Designing a minibinder against a Vibrio DUF2188 protein

The target is a DUF2188 domain-containing protein from Vibrio, or possibly one domain of it.

Target sequence: MWFVLNKELHMARNRYWVVWTNAIEQWQVKKTGNETALKNFNVKADAIDYGVDIAKRNIPSQLTIKKKDGQIEDERTYGNDPYPPKG

Starting binder sequence: QLSLSEYPGMTTREIKRQLRYLLPLNNRLPATGNDKPTTPDDRMQAATSRHIAVLARILEERRRAAA

Backbone model:
């Protein structure tokens, strides 16, 4: 019980990644916590398009896009409201 | 259809041939991002993704061993 609650407090945001894999020469779209990649693409733009779509469908989320060398190219955050601000 | 028990005996060429088949197949299946697959398509996507991940790991291990 408390592990599930703590996980929600620490990982309230769904985290998606676009990463290159040298071993199979593919751009992978991954979700933190999943055992395997959601999809593999040979074209980076296609991986990004899918990654943006799935991240927007699963708000709150973050999409991190990496270069082939593993450096972060871009980080995008979608939906973000752990608590609404008082206004 | 590749069973998990066949991986240790596959050559690098055979693995690459399987990936050429599995990658487009996997991309045609819907991927919902769920941790627990709930539909036949989700289960098939998860199974093919697992095969791809194992094959990719074997290729990476062989690549490092040859370096």

All structures here are computed rather than measured, as is every verdict on whether a mutation helps binding, hurts it or leaves it alone.

The first mutant combines N27H, T32M and Q45L, and its predicted interaction with the target benefits greatly. The starting binder has no reliable placement, but this one settles onto a site. In its second helix, H27 hydrogen-bonds to target Q26 and, through its backbone, to target K39. L45 in the third helix rests against that lysine, while loop residue M32 only grazes target L38, Y50 and I54. No single mutation can take the credit, and all three enter the running best.

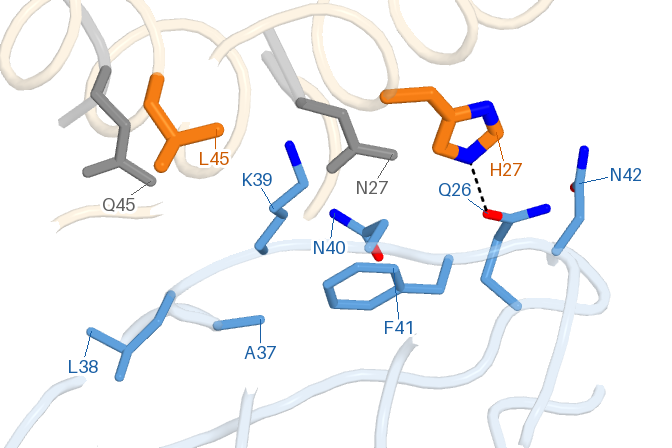
N27H and Q45L near target Q26, K39 and N40, with old side chains gray, new ones orange and target residues blue. The close-ups each come from a single predicted structure, whose polar contacts are dashed; the discussion ignores those that don't recur across predictions.

With L23H, G33D and D35M, the binder is expected to bind far less avidly, and it no longer docks convincingly. Previously, L23 lay against target Q26 and N40, G33 skimmed target R57 and N58, and D35 made a hydrogen bond to target Y16 and a salt bridge with target K31. Methionine cannot replace that charge, though any of the mutations could be responsible. All are dropped.

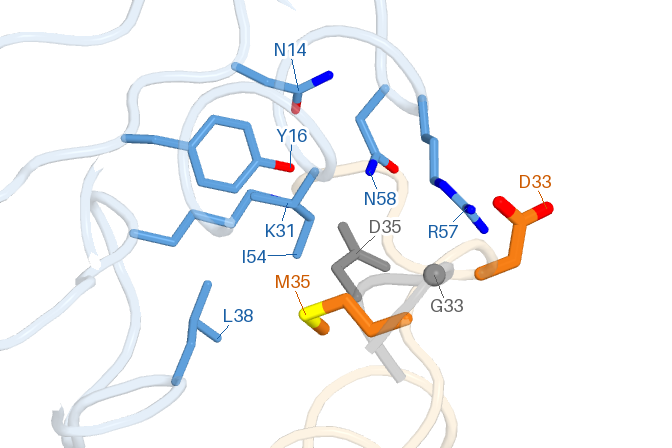
D35M and G33D near target Y16, K31, R57 and N58.

Versus the running best, A53D is predicted to bind better. Alanine in the third helix simply touches target T36. Aspartate keeps that contact and adds hydrogen bonds to target Q28 and the backbone of target A37, while binder H27 comes to rest on target N40. The carboxylate probably helps by reaching polar partners that a methyl group cannot use. A53D joins the running best.

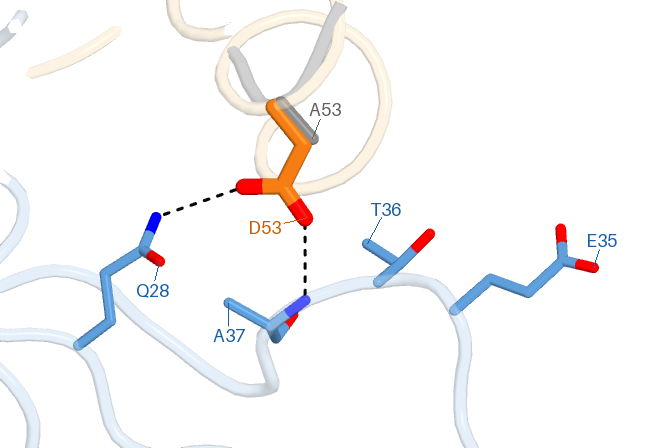
A53D beside target Q28, T36 and A37.

In simulations of the complex, the M32T reversion is predicted to bind about as favorably as the running best. A glancing contact with target L38 and Y50 gives way to one with target R57. The binder's backbone gains a hydrogen bond from G33 to target N58 and loses one from N26 to target K39. Methionine seems to offer little over threonine, but it stays.

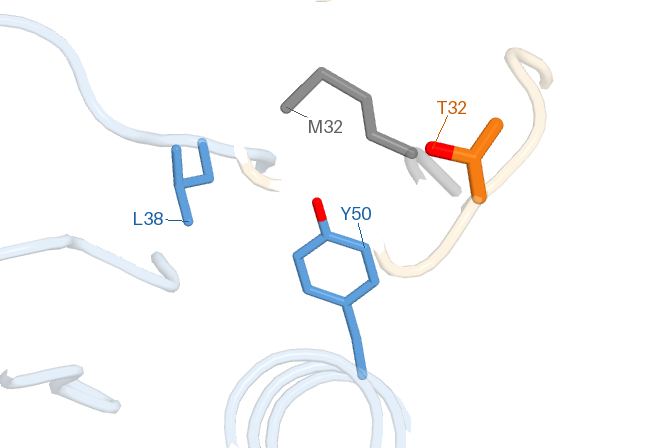
M32T near target L38 and Y50.

When D35Y, L45Y and S49T are made together, the modelled interaction suffers badly. Y35 lies against target I54 and N58, giving up aspartate's bonds to target Y16 and K31. Y45 loses leucine's contact with target K39, and T49 touches target T36 and A37 without serine's hydrogen bond to the A37 backbone. Binder L23 and H27 lose contacts too. The blame cannot be divided, and the mutant is discarded.

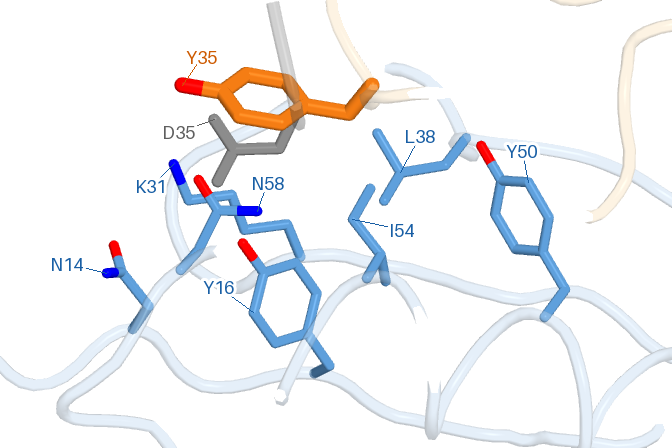
D35Y among target Y16, K31, I54 and N58.

With L29T, M32D and A46D, predicted binding is far weaker, and no dependable complex emerges. In the running best, the backbone of loop residue L29 hydrogen-bonds to target K39, M32 brushes target L38 and Y50, and A46 just reaches target T36. The added negative charges may be poorly accommodated, or the loop may change shape. None of these mutations is kept.

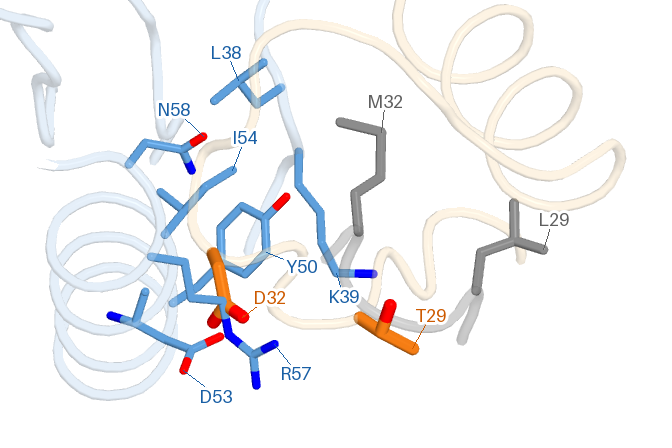
M32D and L29T, overlaid on the earlier design's pose, near target L38, K39 and Y50.

Compared with the running best, S49E is computed to bind worse and is set aside. Serine in the third helix hydrogen-bonds to the backbone of target A37. Glutamate stretches along target A37, L38 and K39 to bond with target N40. Meanwhile, binder N26 loses a hydrogen bond to that asparagine, binder L23 loses touch with it, and binder H27 loses its backbone bond to target K39. The longer side chain apparently gains contacts at its neighbors' expense.

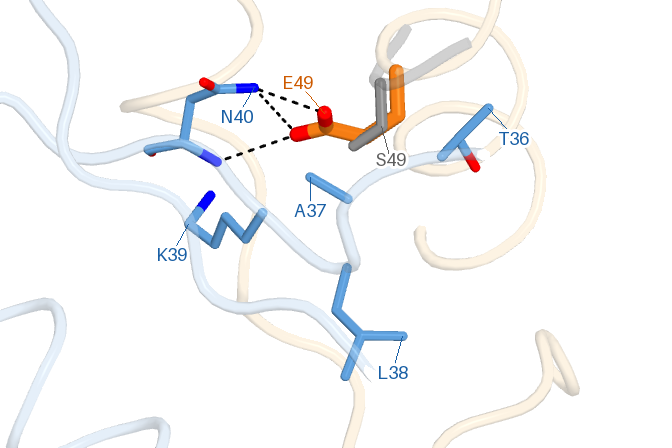
S49E alongside target A37, L38, K39 and N40.

In complex with the target, the Q18H mutant is predicted to bind more favorably than the running best. Neither glutamine nor histidine at this second-helix position makes lasting contact with the target, so the contacts do not explain the gain. Q18H is carried forward.

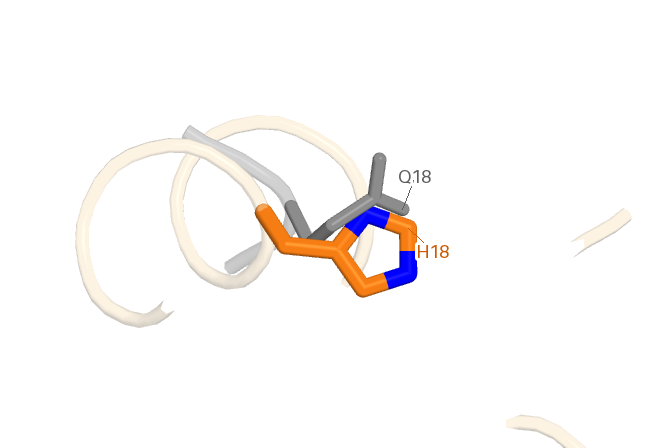
Q18H, with no target residue near enough to draw.

The predicted interaction between the target and the L25I mutant is essentially unaffected. Neither side chain consistently reaches the target from this spot in the second helix, and the two are alike in size and greasiness, which may be why the swap is tolerated. L25 remains.

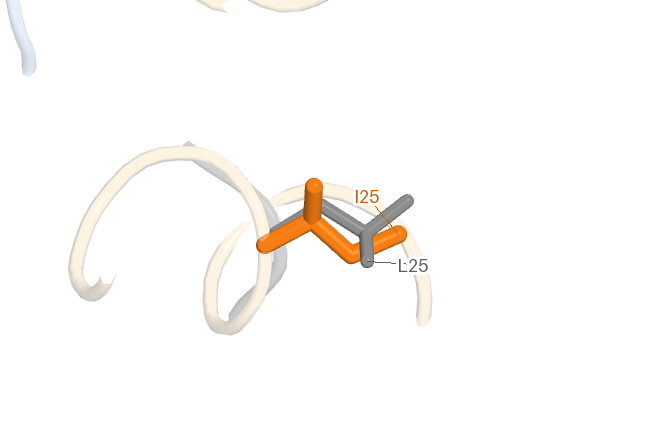
L25I, with no target residue close enough to appear.

With G33S, the binder is expected to bind much as before. Glycine in the loop lightly touches target I54, R57 and N58, and serine does the same with the latter two. There seems to be room for a small side chain but little for it to do, so G33 stays.

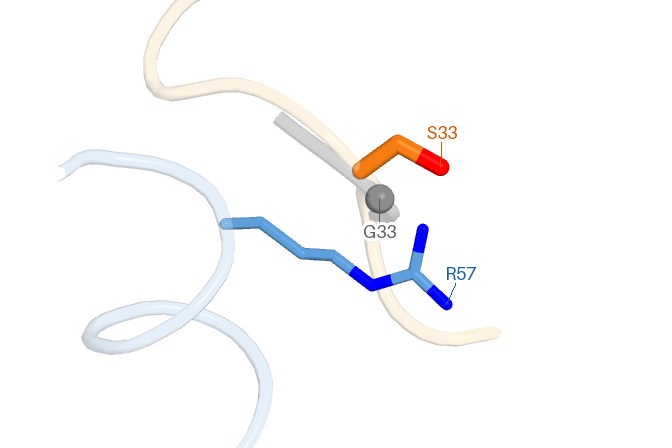
G33S near target R57.

Versus the running best, D53M is predicted to bind worse. Methionine leans on target E35 and T36 but cannot reproduce aspartate's hydrogen bonds to target Q28 and A37. Binder N26 also loses its backbone bond to target K39, and binder H27 parts from target N40. As with alanine earlier, nonpolar contact looks like a poor substitute for hydrogen bonding here. D53 is retained.

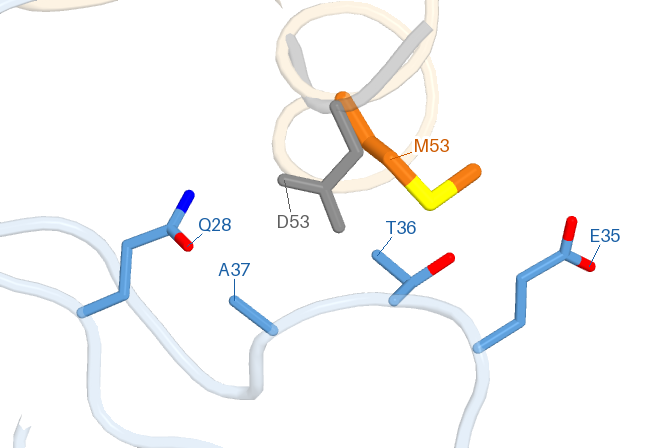
D53M beside target Q28, E35, T36 and A37.

In simulations, the N26Y mutant is predicted to bind far less favorably than the running best and is rejected. Asparagine in the second helix hydrogen-bonds to both the side chain and backbone of target N40, and through its own backbone to target K39. Tyrosine lies across both residues but keeps only the bond to the N40 backbone. Binder H27 and S49 lose their bonds to target K39 and A37, and new contacts elsewhere, including with target F41 and N58, do not compensate. The ring is probably too bulky.

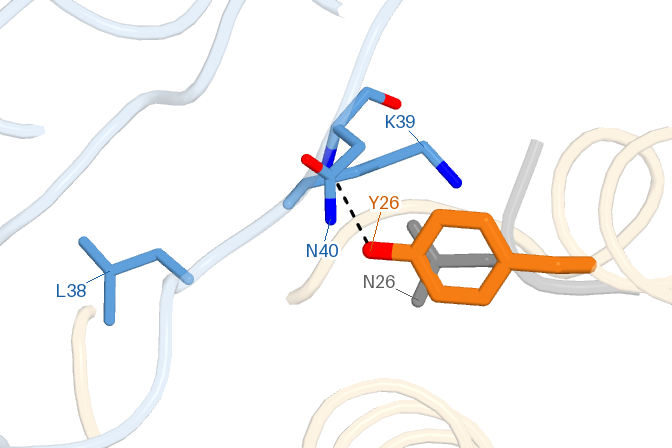
N26Y next to target L38, K39 and N40.

The modelled interaction with the S49H mutant suffers heavily. Histidine keeps serine's bond to the backbone of target A37, adds one to that of target L38, and presses against target K39. Yet binder L23, N26 and H27 lose the same contacts with target N40 and K39 as they did with glutamate. Two chemically different replacements causing the same disruption point to size as the problem. S49 stays.

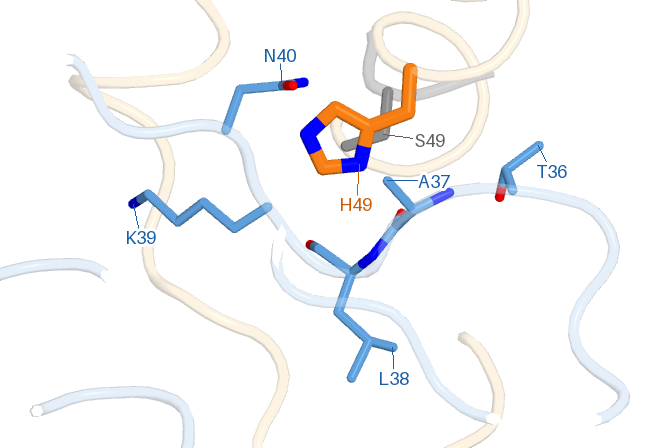
S49H alongside target A37, L38, K39 and N40.

With N26E, the binder is predicted to bind far less avidly. Glutamate preserves the hydrogen bonds to target N40, but the backbone bonds from binder positions 26 and 27 to target K39 disappear, as does the bond from binder S49 to target A37. Neutral tyrosine broke these too, suggesting that extra length is enough to disturb the fit, whatever the charge contributes. N26 is retained.

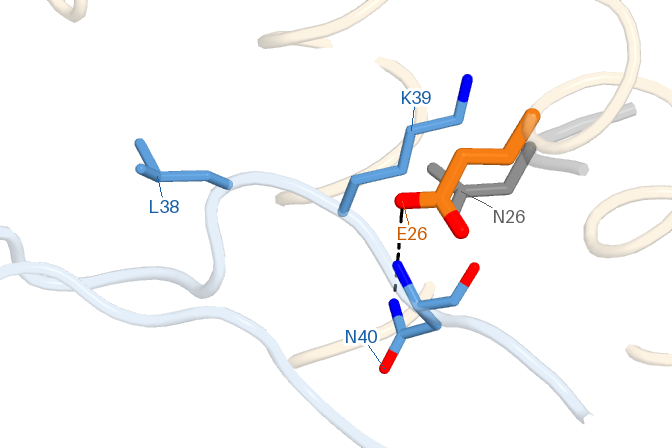
N26E next to target L38, K39 and N40.

Against the running best, a mutant carrying A31L, L45D and A56L is computed to bind far worse, with no well-defined position on the target. Beforehand, A31 sits against target Y50, L45 against target K39 and A56 against target I24. Leucines may crowd the snug alanine sites, and aspartate lacks the nonpolar surface to cover a lysine's hydrocarbon stem. These effects cannot be separated, and all three mutations are dropped.

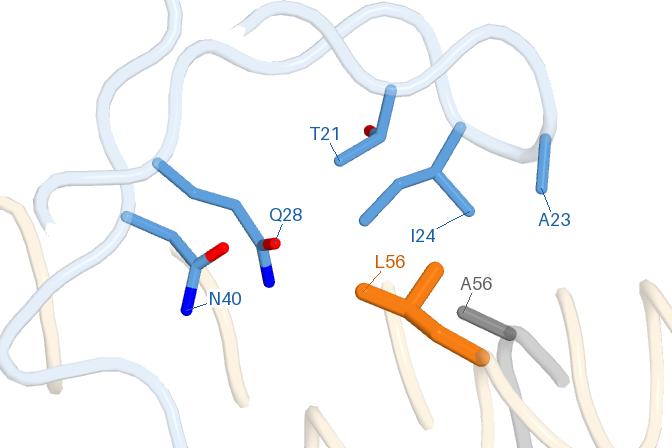
A56L near target T21, A23 and I24.

In simulations of the complex, L23S is predicted to bind much less favorably than the running best and is not kept. Leucine in the second helix nestles against target Q26 and N40, whereas the serine mutant cannot be placed reliably at all. Although those target residues are polar, they appear to need a substantial nonpolar surface to rest on.

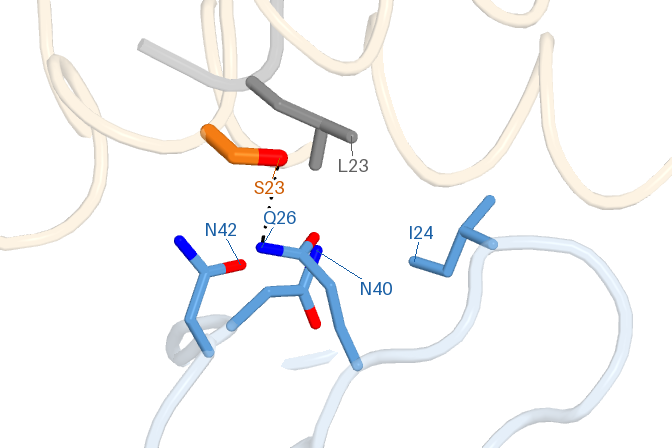
L23S near target I24, Q26 and N40.

The predicted interaction between the target and the L23N mutant suffers severely. Asparagine is closer to leucine in size, yet the fit against target Q26 and N40 again gives way to an uncertain placement. This suggests that leucine's hydrophobicity or shape matters beyond its bulk, and L23 stays.

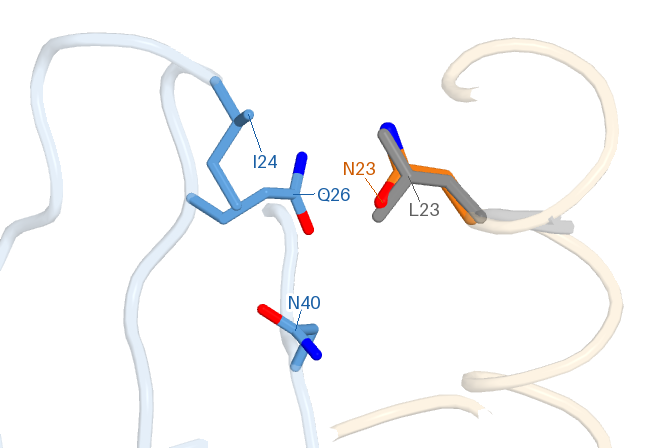
L23N, overlaid on the earlier design's pose, near target I24, Q26 and N40.

The best design overall carries Q18H, N27H, T32M, Q45L and A53D. It has a confidently modelled interface and is predicted to bind far better than the start.

Final binder sequence: QLSLSEYPGMTTREIKRHLRYLLPLNHRLPAMGNDKPTTPDDRMLAATSRHIDVLARILEERRRAAA

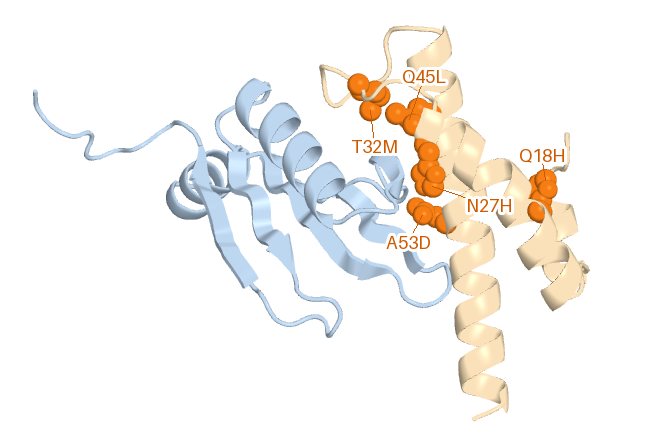
The final complex, with the target pale blue, the binder pale orange and side chains that differ from the start as orange spheres.

The predictions favor a binder that hydrogen-bonds closely along the target's stretch from A37 to N40. That calls for compact polar side chains on the binder: asparagine at 26, serine at 49 and aspartate at 53, which also reaches target Q28. The backbones of binder N26, H27 and L29 hold target K39, while leucine at 23 supplies a nonpolar surface for target Q26 and N40. Binder H18 is favored too, for reasons the contacts leave open.

Other preferences are less certain because they were only tested in combination: binder H27 bonding to target Q26, acidic D35 pairing with target K31 and Y16, L45 covering target K39, and small A31 and A56 meeting target Y50 and I24. The predictions argue against polar replacements at binder position 23, nonpolar ones at 53, and larger side chains at 26 or 49, which make new contacts but cost the surrounding hydrogen bonds.